# Nanobody edits against a bacterial CaMKII association-domain protein

The target is a bacterial protein containing a calcium/calmodulin-dependent protein kinase II (CaMKII) association domain. The site spans its N-terminal helices, neighbouring loops and a proline-containing loop near the C-terminus.

Target sequence: MSKRPEEILEAWVSAINSGDVDGVLAMYDEGSVLIPTFSNKMINTPALLREYFEKLAARERLSVSLHRKKVIVQHIRGEVYSMSGLYCWQFDVDDELLSFEARFSYVVDMALPAPILHHHSSQIPRML

Starting nanobody: QVQLVESGGGLVQPGGSLRLSCAASRSISGSASWGWYRQAPGKERESVASHFGEDLSLYADSVKGRFTISRDNAKNTVYLQMNSLKPEDTAVYYCTTRDRSESGLSWGQGTQVTVSS

Here is the predicted structure of the unmutated complex.
Amino acid sequence: MSKRPEEILEAWVSAINSGDVDGVLAMYDEGSVLIPTFSNKMINTPALLREYFEKLAARERLSVSLHRKKVIVQHIRGEVYSMSGLYCWQFDVDDELLSFEARFSYVVDMALPAPILHHHSSQIPRML
Amino acid sequence: QVQLVESGGGLVQPGGSLRLSCAASRSISGSASWGWYRQAPGKERESVASHFGEDLSLYADSVKGRFTISRDNAKNTVYLQMNSLKPEDTAVYYCTTRDRSESGLSWGQGTQVTVSS
Repeated sequence: MSKRPEEILEAWVSAINSGDVDGVLAMYDEGSVLIPTFSNKMINTPALLREYFEKLAARERLSVSLHRKKVIVQHIRGEVYSMSGLYCWQFDVDDELLSFEARFSYVVDMALPAPILHHHSSQIPRML
Repeated sequence: QVQLVESGGGLVQPGGSLRLSCAASRSISGSASWGWYRQAPGKERESVASHFGEDLSLYADSVKGRFTISRDNAKNTVYLQMNSLKPEDTAVYYCTTRDRSESGLSWGQGTQVTVSS
């Protein structure tokens, strides 16, 4: 039986929380596209991807926690899946630990050694 | 562009062990991913194990607890330690690597593993 797509998401969370930038980058396909929570740029080159995650990993008390019960996995075709859900980022802003809820989607091809083809992450809109 | 050479396959009895090696022709980035895949006669190739970054490894359910992927950056080599082998593990085993900075996948030629009594 093949690896399950949820295991990629768990490995990604683990790599983020341990500050393993090389581990995070290794999960993204060469042609991957990231639409990140904490930048206004679309990330579609290896150099931009490294820059983004290095800056993110440099934040004090960075963590991400997954709302596991809210993850929806869809089988698209063959070994290709989408995963949608919510996670919560935390890190220091001006010496205060803040939380940022975000919605995500990943498209993964489980037949590839670097399975993430697409990753969209956006902060949940705030209602005042 | 990178050349990969697998070795360490052979004939082994059920319950036995083998260690496969995959040597790269040059240094491979720490951000590269490595994979072991296998293909049995008449079946599609399947992912067996993946290695990311420093110490992240994922395994197919059929091999969890029996197989271990590891990496030696000084030797540009990835290994697959296969313990408690079963007849179902009989296949040609291939390694591959994907460097974020390079186009395309690199594959080795494969090494045969045969598990039979």

Numbering is sequential along each chain, not by an antibody scheme. Structures and outcomes alike are computed, and no binding has been measured. Each round edits the baseline, the best design so far, and is compared with it.

## The CDR loops around the target's helices

Round 1 pairs L56I in CDR2 with R100K in CDR3, and the variant is predicted to outperform the baseline. Where L56 meets only target M27, I56 also reaches A15 and G23. K100 keeps the arginine's hydrogen bond to the target's Y28 backbone and adds one to the L25 backbone, but leaves E30. Either edit could account for the gain, and both are carried forward.

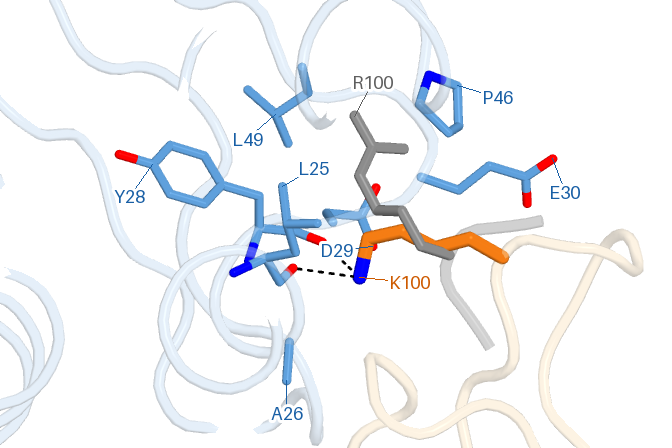
R100K near target L25, Y28, E30 and P46; in close-ups the old side chain is gray, the new one orange and target residues blue. Throughout, dashed lines are the polar contacts of just the one model drawn; a bond that most other predictions lack is treated as absent in the text.

Round 2 tries S31V in CDR1 with Y59D in CDR2; modelled binding drops sharply, with no reliable pose. Valine lacks the hydroxyl with which S31 bonds to target R50. Y59 only grazes target K3 and E7, but an aspartate there might repel E7. The two effects cannot be separated.

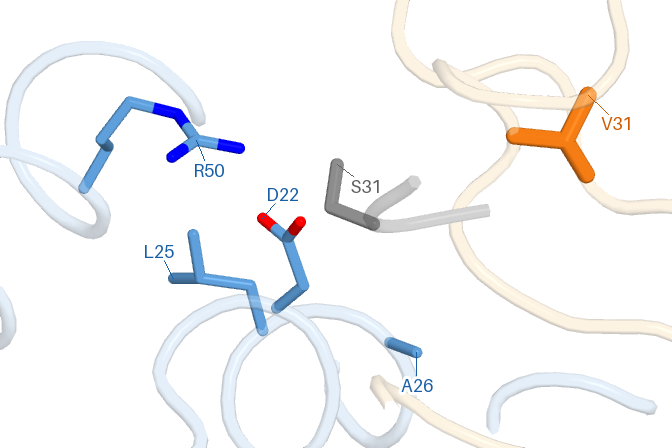
S31V, laid onto the earlier design's pose, with target D22, L25, A26 and R50.

In round 3, G53T in CDR2 and S103R in CDR3 would, on this prediction, make binding weaker. T53 brushes target D20, D22 and G23 as the glycine does, while R103 finds no steady partner. Binder S33 loses its hydrogen bond to the target's P113 backbone and gains one to that of A26, suggesting that the loops shift.

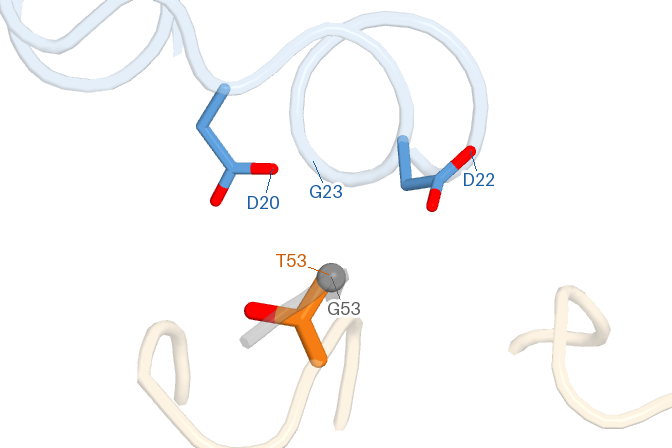
G53T beside target D20, D22 and G23.

In round 4, the L105Y variant's affinity is estimated to be higher than the baseline's. Leucine at this CDR3 position offers only nonpolar contact with target P113. Tyrosine keeps that contact and hydrogen-bonds to target D29 and the A114 backbone. A ring bearing a hydroxyl appears to suit this boundary between proline and polar groups, and the edit is kept.

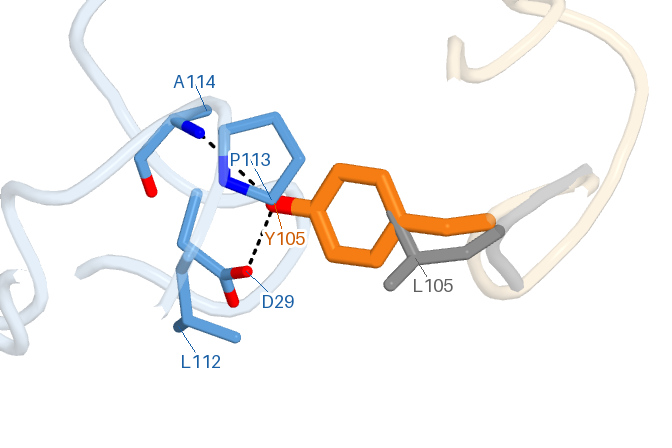
L105Y with target D29, L112, P113 and A114.

Round 5 combines F52P in CDR2 with R98Y in CDR3, which is predicted to leave a far poorer binder that the model cannot place with confidence. F52 covers the target's hydrophobic patch of I8, A26, M27 and P115, whereas R98 at this stage only rests against target E30. Proline removes the aromatic ring and constrains the backbone, a plausible cause, though the tyrosine may contribute.

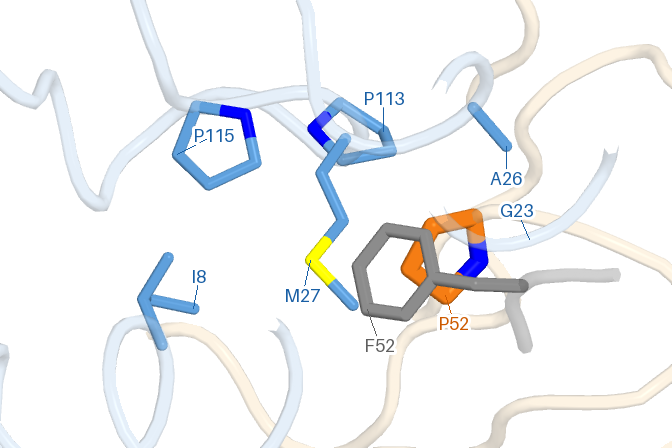
F52P facing target I8, A26, M27 and P115.

## CDR1 and the target's D22–A26 stretch

Round 6 introduces S31A and I56R, a set predicted to underperform the baseline. A31 retains the serine's contacts with target D22, L25 and A26 but loses the hydrogen bond to R50. R56 leaves target M27 for hydrogen bonds to S14 and S18 and a salt bridge with D20. These exposed polar links may not repay what the pair gives up.

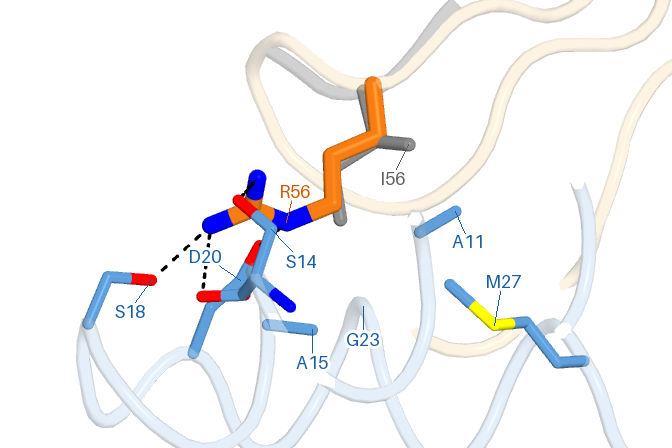
I56R among target S14, A15, S18, D20 and M27.

Round 7 tries S31N alone; binding falls steeply, per the model. N31 still lies against target D22 and L25, but both the hydrogen bond to R50 and the backbone pairing with A26 disappear. Polarity alone seems insufficient, perhaps because the longer amide does not fit where the hydroxyl does.

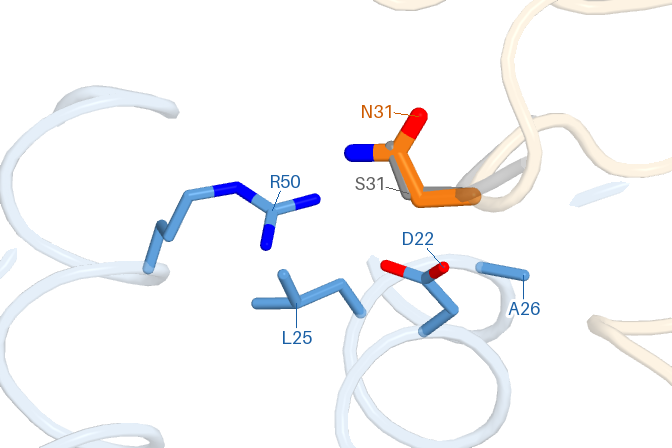
S31N with target D22, L25, A26 and R50.

In round 8, S31I would make predicted binding much weaker. Of the serine's target partners, I31 retains only D22, and binder S33 loses its bond to the target's P113 backbone. Together, the variants at position 31 suggest a tight space that favors a small hydrogen-bonding side chain.

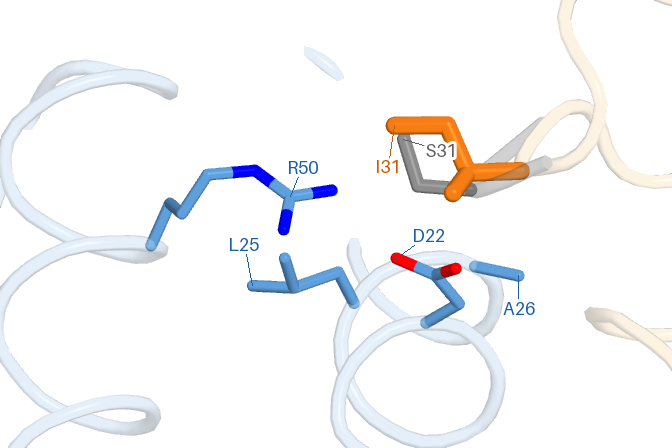
S31I with target D22, L25, A26 and R50.

## CDR2 and the hydrophobic patch

In round 9, the variant with L58I in CDR2 and R98A in CDR3 has a higher estimated affinity than the baseline. I58 keeps the leucine's contacts with target E7, I8 and A11 and adds K3. A98 gives up target E30 and only skims A114, so the arginine appears dispensable. Neither edit is tested alone, and both enter the baseline.

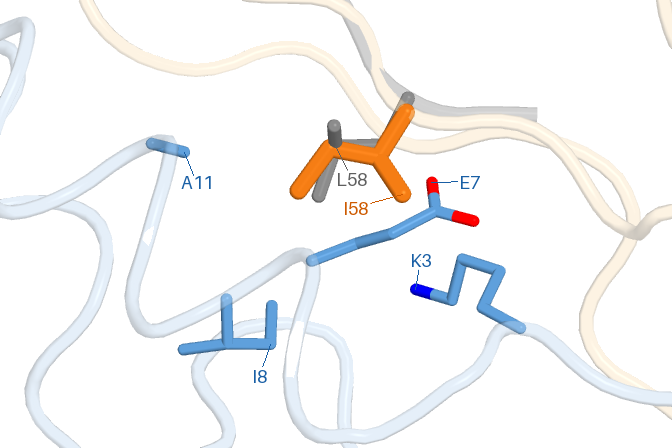
L58I against target K3, E7, I8 and A11.

In round 10, F52Q with E54V is predicted to make the nanobody a much poorer binder. Q52 keeps target I8 and bonds to the P113 backbone, but abandons A26, M27 and P115. V54 loses the backbone hydrogen bond that E54 makes to target D20, and binder S31 loses target R50. A polar amide is probably poor cover for the patch, although both edits may matter.

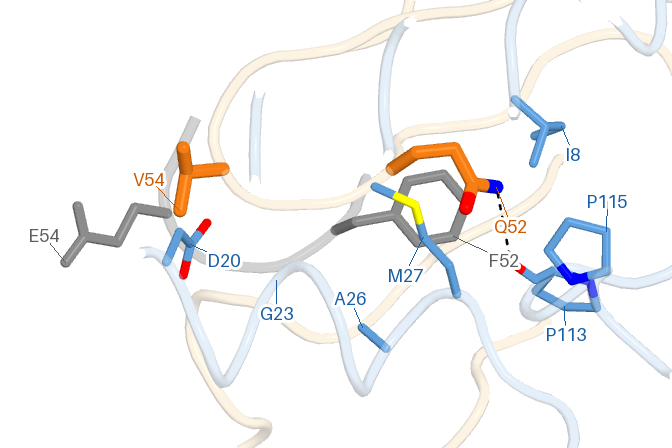
F52Q and E54V with target I8, D20, A26, M27 and P115.

Round 11 joins F52I to the reversion I56L, and the design falls far below the baseline in the prediction. I52 holds target A26, M27 and P115 but no longer reaches I8. L56 touches target A11 instead of A15 and M27, and binder S31 again loses target R50. Hydrophobicity is preserved at both positions, so shape and reach are the likely issue.

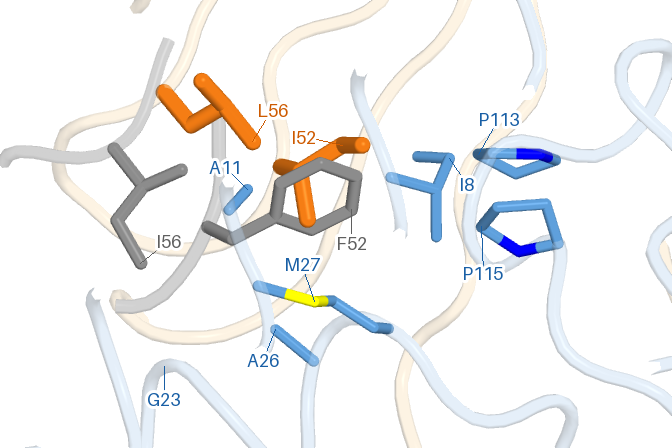
F52I and I56L with target I8, A11, A26, M27 and P115.

## The target's proline loop and acidic rim

Round 12 tries S33A in CDR1 with E54K in CDR2; modelled binding rises. A33 gives up the serine's hydrogen bond to the target's P113 backbone and nestles among A26, P113 and A114, a nonpolar setting suited to a methyl group. K54 keeps the backbone bond to target D20. Its positive charge may suit that acidic neighbourhood, though no salt bridge appears. The pair is carried forward, with the credit unresolved.

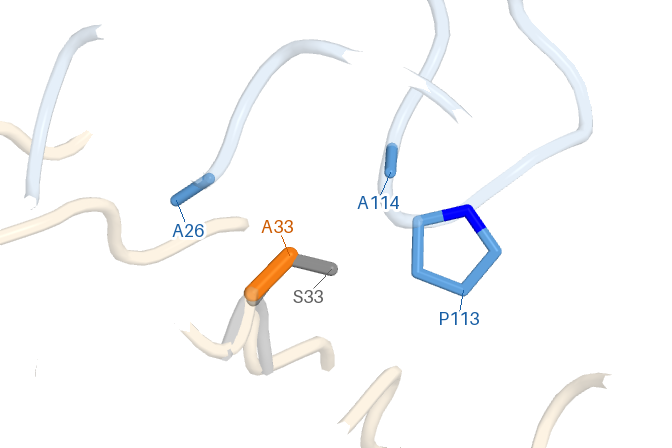
S33A among target A26, P113 and A114.

In round 13, A33L and I58E would, by this prediction, weaken binding greatly, and no trustworthy pose emerges. Leucine may overfill the space that A33 occupies between target A26 and P113. Glutamate would bring a negative charge beside target E7 and remove the isoleucine's nonpolar contact with I8 and A11. Either could disrupt the complex.

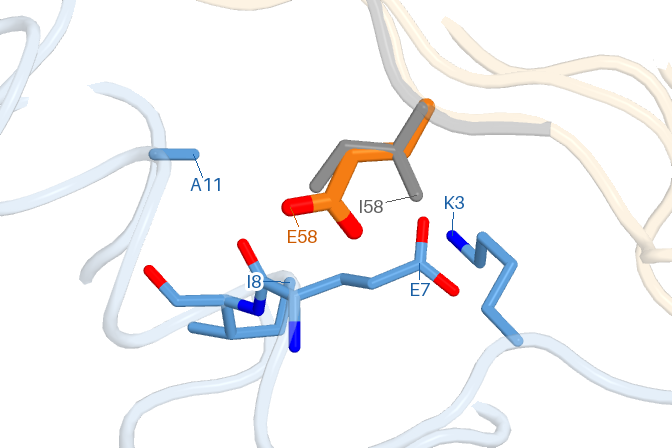
I58E, laid onto the earlier design's pose, with target K3, E7, I8 and A11.

In round 14, the variant carrying A33W and Y105I has an estimated affinity far below the baseline's. Each new side chain contacts only target P113. W33 loses the alanine's contacts with A26 and A114, and I105 loses the tyrosine's hydrogen bonds and its contact with L112. Binder S31 and Y37 also lose hydrogen bonds, consistent with the bulky indole displacing the nanobody.

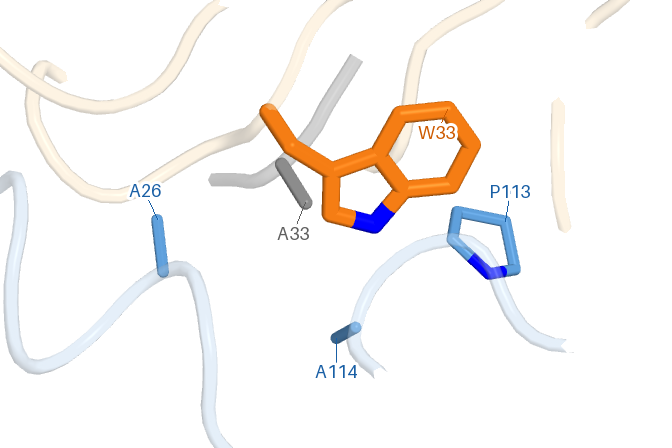
W33 of the A33W edit with target A26, P113 and A114.

In round 15, S103D is predicted to leave binding about unchanged. S103 makes only glancing contact with target E30, and D103 places a like charge near it without evident cost, perhaps because the position is peripheral. The baseline keeps its serine.

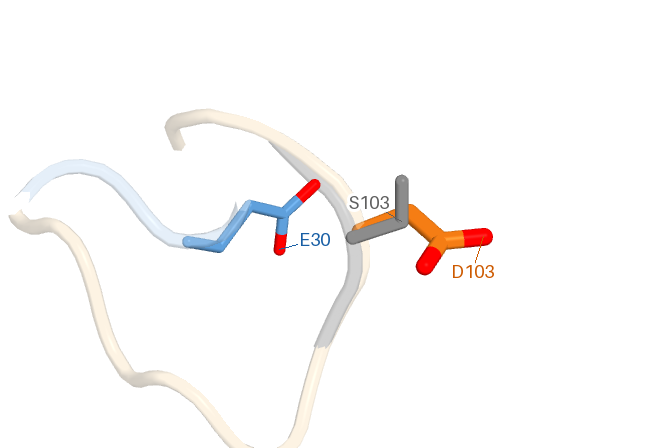
S103D near target E30.

Round 16 tests G53K, which is predicted to underperform the baseline by a wide margin. Unlike the glycine, K53 presses against target D20 and D22, yet it forms no salt bridge. Binder K54 loses its backbone bond to target D20, I56 leaves M27, and I58 leaves A11. As with threonine, a side chain here seems to disturb the fit, even when its charge is complementary.

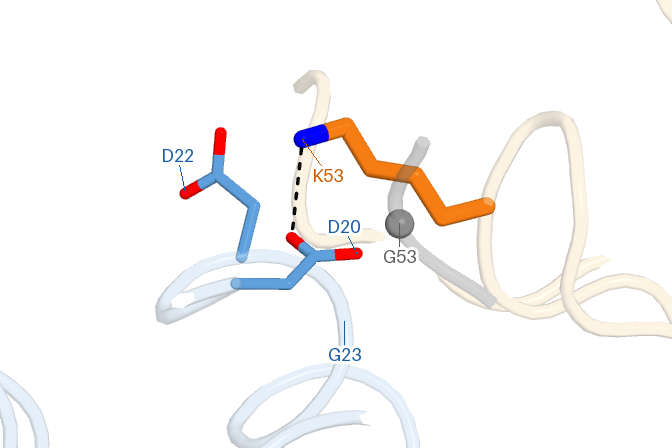
G53K beside target D20, D22 and G23.

## The complete interface

The best design comes from round 12 and carries S33A, E54K, L56I, L58I, R98A, R100K and L105Y. It is predicted to bind far better than the starting nanobody, with a confidently modelled interface.

Final nanobody: QVQLVESGGGLVQPGGSLRLSCAASRSISGSAAWGWYRQAPGKERESVASHFGKDISIYADSVKGRFTISRDNAKNTVYLQMNSLKPEDTAVYYCTTADKSESGYSWGQGTQVTVSS

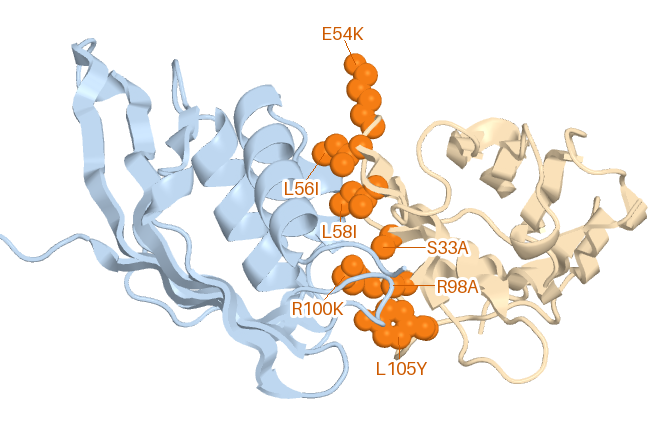
The whole final complex, with the target pale blue, the binder pale orange and side chains that differ from the start as orange spheres.

The predictions favor broad nonpolar cover of target I8, A26, M27 and P115 by binder F52, flanked by isoleucines at 56 and 58. They favor small residues where the chains come close: serine at 31 to bond with target R50, alanine at 33 against the proline loop, and glycine at 53. Tyrosine at 105 suits target P113 and D29. K54 and K100 hydrogen-bond to target D20 and Y28, while binder framework residues Y37, S47, S50 and K64 engage target A111, K3 and E7. Support for the choices at 33, 54, 56, 58 and 100 comes only from paired edits.

The predictions argue against added bulk at binder positions 31 and 53, and probably at 33. With less certainty, they also disfavor losing the ring at 52 or placing a charge at 56 or 58. Around this site, close fit appears to matter more than additional opposite charges.